Student: The target is a SPOR domain-containing protein from Acidobacteriota, possibly just one domain of it: MLILQSETKFANGRYPSRIVLRQVKSSLYATHIKIMPPDAEPYFILGCYFSKLEEAKANFRKRCEEIGVSTEPDVIFGQNAN

The starting antibody Fv, numbered sequentially along each chain, is: VH: EVQLVESGGGLVQPGGSLRLSCAASGFTLSNSVIHWVRQAPGKGLEWVASILSLLGLTYYADSVKGRFTISADTSKNTAYLQMNSLRAEDTAVYYCARDEVRGGFYEGLGYWGQGTLVTVSS VL: DIQMTQSPSSLSASVGDRVTITCRASQSIYDNLAWYQQKPGKAPKLLIYSADSLESGVPSRFSGSRSGTDFTLTISSLQPEDFATYYCQQDHGSPVTFGEGTKVEIK

The two are predicted to dock like this:
Amino acid sequence: MLILQSETKFANGRYPSRIVLRQVKSSLYATHIKIMPPDAEPYFILGCYFSKLEEAKANFRKRCEEIGVSTEPDVIFGQNAN
Amino acid sequence: EVQLVESGGGLVQPGGSLRLSCAASGFTLSNSVIHWVRQAPGKGLEWVASILSLLGLTYYADSVKGRFTISADTSKNTAYLQMNSLRAEDTAVYYCARDEVRGGFYEGLGYWGQGTLVTVSS
Amino acid sequence: DIQMTQSPSSLSASVGDRVTITCRASQSIYDNLAWYQQKPGKAPKLLIYSADSLESGVPSRFSGSRSGTDFTLTISSLQPEDFATYYCQQDHGSPVTFGEGTKVEIK
């Protein structure tokens, strides 16, 4: 289940990417970097895992700062975890 | 075919420097996490550094912070490990490796180079 | 850091034997564990990812399992090509850490 995502970072000649925070299962949360090729399915790398949501949110913010992006709004109607 | 080929190992004195290369083929290196993992003679595996050059992200083991620098040249599809202030305990075979992707997630180091030997000795 | 305690450090076995190798994580890592095989002078080869999932091209005699923080690699019937050193690796948290290795030798 997607909980938070950053704005998309664009770079010349590189795939768009964003930071995501997901609930993987009960009491397991993960942040990842989501890579979004224009002609293939997105993929997720450099996962960090947490048992507490507030720790995952703190990590999410730190990772957003590392790549210079802001948080987008929370999950929007029609956007579900895949 | 995905391949990783390390080069640049050799004999160096303590306090010296070397630059290792990891040439990638069959994939775009900057879109993947590249790891350096080393193995001292007769010892186990030790993670050294990682890079995701797409986002300018680098990570280092505490044992090498401040001495080693991981980088990449996207035009050559090659990652580098600049090793400075080398010590005897840095003597090892150095591997570069890439995570494997399954179901959209990277899991395990599925691709490894052959390794390059660095010997730090007087 | 997450410590991976691997045992035994070595074992001797005969072709056809069932071999079991264990790793214990110092904290919960869920299923974020991989197993590697390494032969002398060669790079490690990925066998198992996500604790129990077999890598493509790896023989079905290899299997992985988890019970809490204890992880097991099993070779159901040891073959001559399986004499090697085996490593576990966690990728749950930074830094990535490996077990100390288990050398499987011919008896």

Tutor: All the structures and effects we discuss are computed, and real binding may differ.

Student: VH Asn31 lies against target Tyr15 and hydrogen-bonds to Tyr43, while VH Ser53's backbone bonds to target Arg14. With Asn31 to Ser and Ser53 to Thr, does the binder become less sticky?

Tutor: Yes, it is predicted to be less sticky. No reliable pose emerges, so contacts cannot explain why.

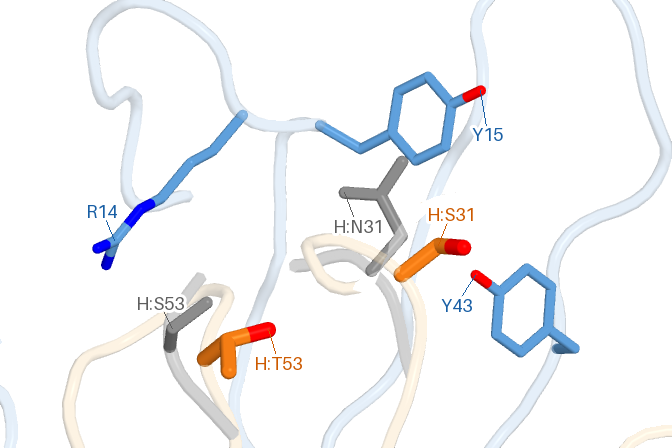
VH Asn31 to Ser and Ser53 to Thr by target Arg14, Tyr15 and Tyr43, with old side chains gray, new ones orange and the target blue. Here and below, any dashes link polar atoms that lie close in one sampled model; some don't hold up in repeat predictions, and the text doesn't count them.

Student: VH Leu54 meets target Arg14, VH Tyr106 meets target Tyr43, Phe44 and Ile45, and VL His92 meets target Tyr49. Would you expect Leu54 to Asn, Tyr106 to Asp and His92 to Asp to destabilise the complex?

Tutor: No, it is predicted to be far more stable, making this the best design so far. Asn54 adds hydrogen bonds to target Ser17 and Tyr15's backbone. Asp106 and Asp92 bond to the backbones of target Leu46 and Tyr49, respectively. Pairing with exposed backbone probably helps, though the three mutations share the credit.

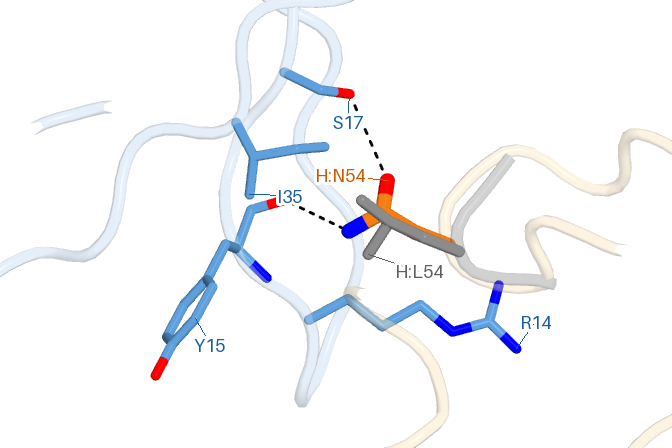
VH Leu54 to Asn near target Arg14, Tyr15 and Ser17.

Student: VH Tyr59 grazes target Leu46 and Glu66, and VH Asp106 holds target Phe44 through Leu46. What do Tyr59 to Ser and Asp106 to Tyr do to the interaction?

Tutor: They loosen it greatly in the prediction, leaving the pose uncertain. Tyrosine may be unable to replace aspartate's bond to Leu46, but Ser59 could also matter.

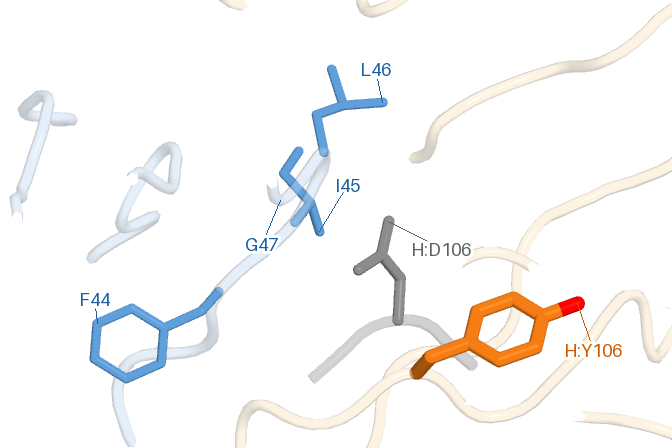
VH Asp106 to Tyr near target Phe44, Ile45 and Leu46.

Student: VH Asp106 still holds that stretch, and VL Asn32 rests on target Tyr49. Do Asp106 to Gly and Asn32 to Asp sacrifice binding strength?

Tutor: Yes, predicted strength falls. Asp32 still touches Tyr49, but Gly106 makes no lasting contact, and contacts with target Lys9 and Ser51 vanish elsewhere. Flexible glycine, lacking a side chain, may leave the loop unanchored.

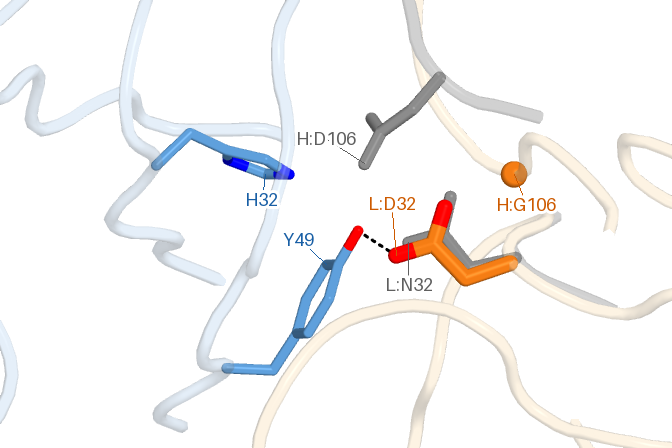
VH Asp106 to Gly and VL Asn32 to Asp, with the old binder overlaid on the new pose and target His32 and Tyr49 drawn.

Student: VH Ile34 and Asp99 have no steady target contact, while VL Asp92 bonds to target Tyr49. I claim Ile34 to Met, Asp99 to Tyr and Asp92 to Leu make a better binder. Agree?

Tutor: I disagree; modelled binding is worse. Met34 and Tyr99 make no steady contact either. Leu92 touches Tyr49 without the hydrogen bond, and VH bonds to target Ser17 and Leu46 disappear, which may explain the decline.

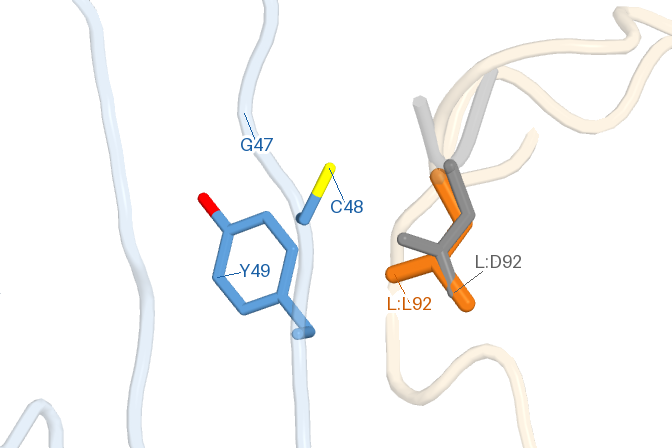
VL Asp92 to Leu near target Gly47, Cys48 and Tyr49.

Student: VH Asn54 bonds to target Arg14, Tyr15 and Ser17, and VH Asp106 to target Phe44 and Leu46. Should I expect Asn54 to Phe and Asp106 to Tyr to leave binding intact?

Tutor: Expect a large change for the worse, with no dependable pose. Bulky rings probably cannot reproduce the short polar side chains' hydrogen bonds.

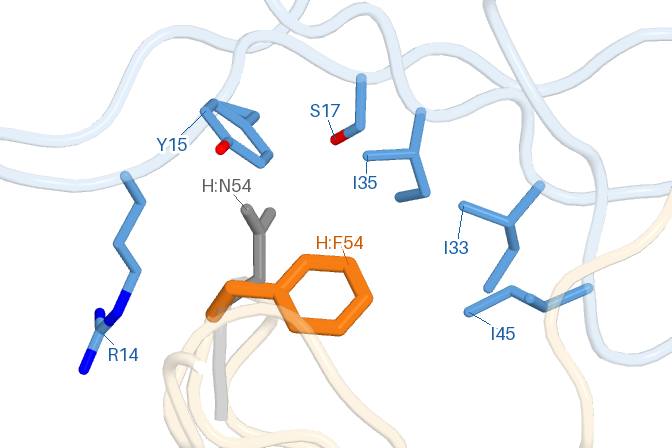
VH Asn54 to Phe near target Arg14, Tyr15 and Ser17.

Student: VH Ser30 brushes target Arg14, and VH Gly108 has no steady contact. With Ser30 to Asp and Gly108 to Ala, is the binder less sticky?

Tutor: No, it is predicted to be stickier, and becomes the best design so far. Asp30 forms a salt bridge with Arg14. Ala108 stays off the target, but VH Glu107 replaces Asp106 against target Ile45 and Leu46, also bonding to Gly47's backbone. Either the charge pairing or this rearrangement could help.

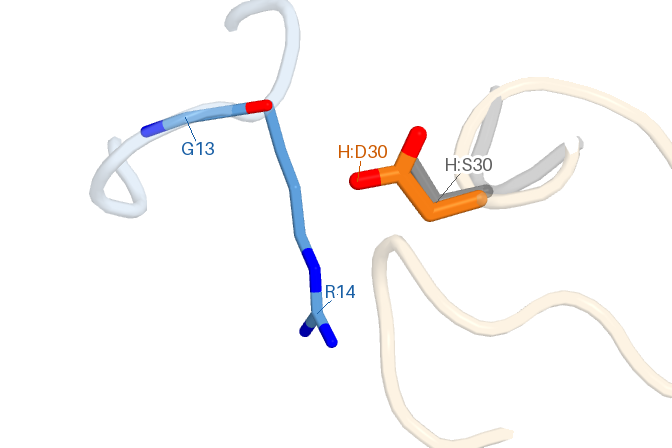
VH Ser30 to Asp near target Gly13 and Arg14.

Student: VH Val33 sits on target Ile45 and Leu46, and VH Leu55 on target Lys9, Ser17, Ile33 and Ile67. Would Val33 to Leu and Leu55 to Met destabilise the complex?

Tutor: Yes, severely, according to the prediction. Leu33 loses Ile45, Met55 loses Lys9, and VH Asn54 loses its hydrogen bonds. The longer side chains remain hydrophobic but may displace the neighbouring loop.

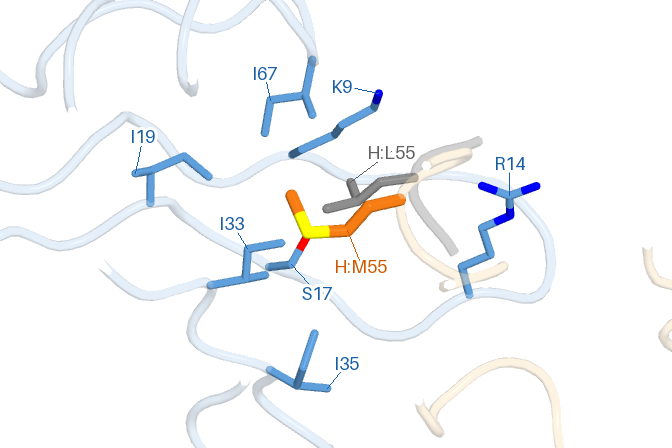
VH Leu55 to Met near target Lys9, Ser17, Ile33 and Ile67.

Student: VH Val33 and Ser53 keep their contacts, and VH Phe105 nestles against target Arg22, His32 and Phe44. What do Val33 to Phe, Ser53 to Tyr and Phe105 to Met do?

Tutor: They greatly loosen the modelled interaction. Tyr53 adds contact with target Arg14, but Phe33 loses target Ile45, and Met105 only skims target Phe44 and Tyr49. A flat ring probably fits position 105 better than a flexible chain.

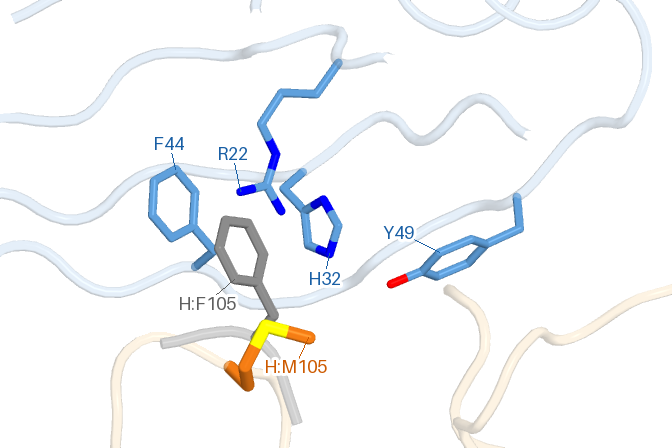
VH Phe105 to Met near target Arg22, His32 and Phe44.

Student: VH Ser53 bonds to target Arg14, and VH Leu55 covers target Ile33 and Ile67. Do Ser53 to Trp and Leu55 to Phe cost strength?

Tutor: Yes, much predicted strength is lost. Two large rings might crowd this loop, but the pose is too uncertain to tell.

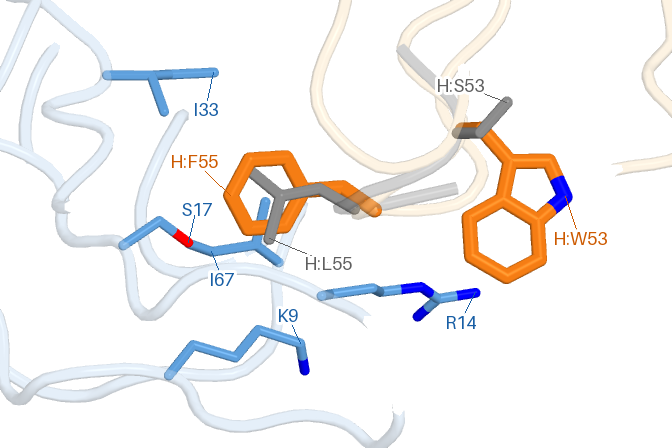
VH Ser53 to Trp and Leu55 to Phe near target Arg14, Ile33 and Ile67.

Student: VH Ser53 and Asn54 bond around target Arg14, and VH Glu107 to target Leu46 and Gly47. Suppose I say Ser53 to Thr, Asn54 to His and Glu107 to Asp bind better?

Tutor: I disagree; computed binding is far worse. His54 keeps the bonds to target Tyr15 and Ser17, but both backbone bonds to Arg14 go. Asp107 scarcely reaches Leu46, suggesting that the same charge cannot make up for a shorter side chain.

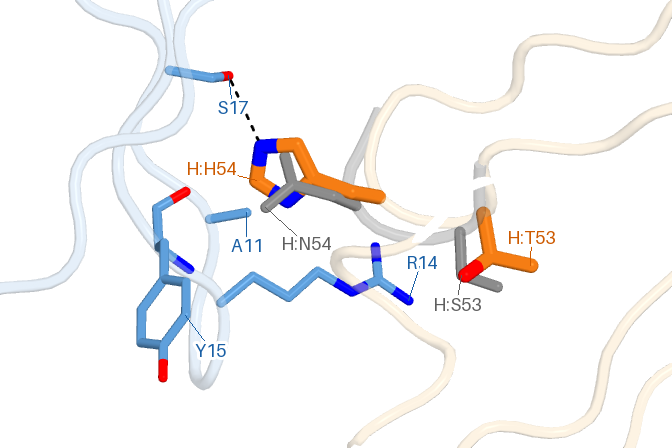
VH Asn54 to His and Ser53 to Thr near target Arg14, Tyr15 and Ser17.

Student: VH Gly104 pairs with target Phe44's backbone, VH Glu107 bonds to target Leu46 and Gly47, and VL Asp92 to target Tyr49. Do Gly104 to Lys, Glu107 to Leu and Asp92 to Arg leave binding intact?

Tutor: They change predicted binding for the worse. Lys104 and Arg92 preserve their hydrogen bonds, whereas Leu107 comes away from the target. Losing glutamate's grip on the backbone is a plausible cause, though the added positive charge could contribute.

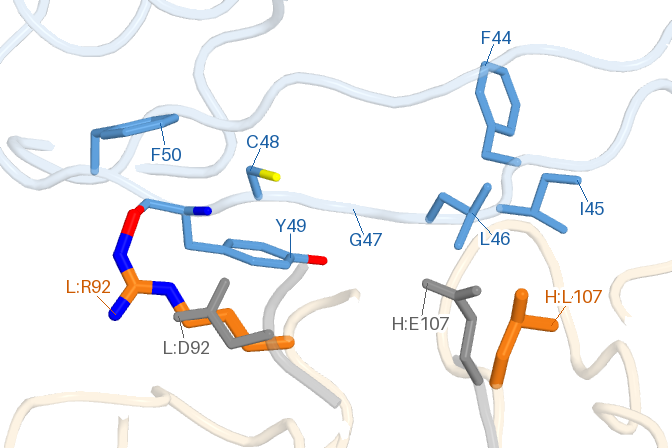
VL Asp92 to Arg and VH Glu107 to Leu near target Leu46, Gly47 and Tyr49.

Student: VH Leu55 still covers target Ile33 and Ile67. VL Tyr30 touches target Leu28 and Tyr49 and bonds to Ser51's backbone. With Leu55 to Phe and Tyr30 to Trp, is the binder less sticky?

Tutor: Yes, far less in the prediction, with no trustworthy pose. Both Phe55 variants fare badly, hinting at limited room, although neither isolates that mutation.

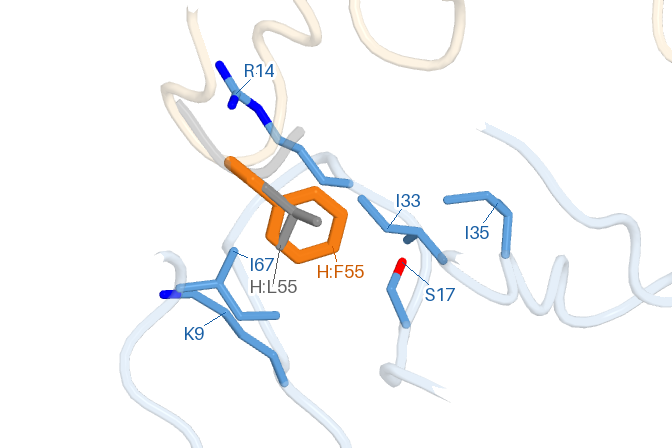
VH Leu55 to Phe near target Lys9, Ile33 and Ile67.

Student: VH Val101 leans on target Tyr43, and VL Asp92 bonds to target Tyr49. Would Val101 to Leu and Asp92 to Thr destabilise the complex?

Tutor: No, it is likely stabilised, giving a new best design so far. Leu101 stays on Tyr43, perhaps fitting more snugly, and Thr92 pairs backbone to backbone with Tyr49. VH Asp106 regains target Phe44 through Leu46 as VH Glu107 withdraws, while VH Asn54 loses target Ser17.

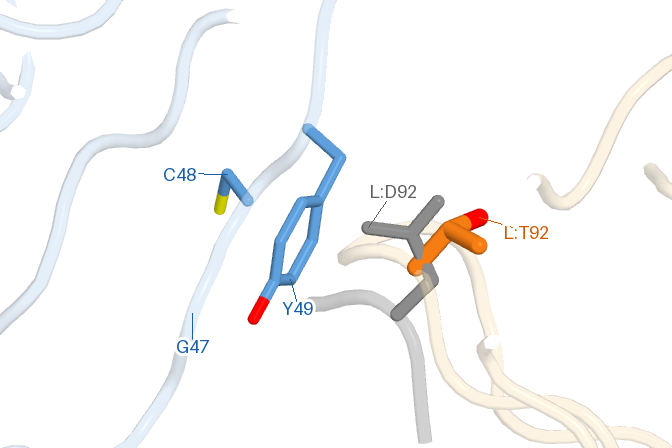
VL Asp92 to Thr near target Gly47, Cys48 and Tyr49.

Student: VH Ser53 bonds to target Arg14, and VH Leu101 touches target Tyr43. What do Ser53 to Ala and Leu101 to Val do to the interaction?

Tutor: They are predicted to loosen it. Both contacts survive and some appear elsewhere, but VH Asp106 loses target Phe44 and Ile45, and VH Phe105 loses target His32. Leucine may help position CDR-H3, though Ala53 could share the blame.

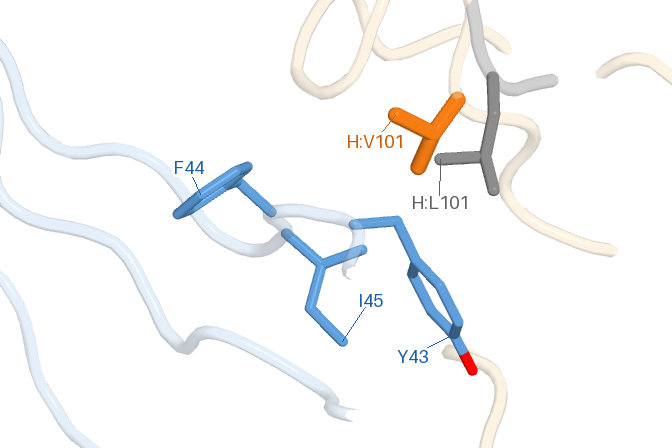
VH Leu101 to Val near target Tyr43, Phe44 and Ile45.

Student: Which design is best overall?

Tutor: The one with VH Asp30, Asn54, Leu101, Asp106 and Ala108, plus VL Thr92. It has a confidently modelled interface and is predicted to bind far better than the start: VH: EVQLVESGGGLVQPGGSLRLSCAASGFTLDNSVIHWVRQAPGKGLEWVASILSNLGLTYYADSVKGRFTISADTSKNTAYLQMNSLRAEDTAVYYCARDELRGGFDEALGYWGQGTLVTVSS VL: DIQMTQSPSSLSASVGDRVTITCRASQSIYDNLAWYQQKPGKAPKLLIYSADSLESGVPSRFSGSRSGTDFTLTISSLQPEDFATYYCQQDTGSPVTFGEGTKVEIK

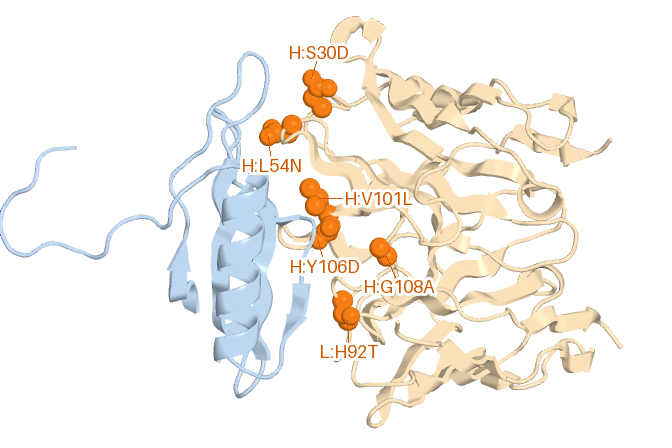
The final complex, with the target pale blue, the binder pale orange and changed side chains as orange spheres.

Student: So what does this target want?

Tutor: The predictions favor hydrogen bonds to its backbone, surrounded by well-fitted hydrophobic side chains. VH Gly104 and Asp106 bond along target Phe44 to Leu46, where VH Glu107 can also serve. VH Asn31, Ser53 and Asn54 hold target Arg14 and Tyr15, and VL Thr92 pairs with target Tyr49. An acid at VH 30 may help, though its salt bridge is not among the final contacts.

For packing, they favor compact VH Val33 on target Ile45 and Leu46, leucines at VH 55 by target Ile33 and Ile67 and at VH 101 by target Tyr43, and the rings of VH Phe105 and VL Tyr30. They disfavor extra bulk at VH 33 and 53 through 55, and removing the acids at VH 106 and 107. Since the mutations all come in groups, each single preference remains an inference.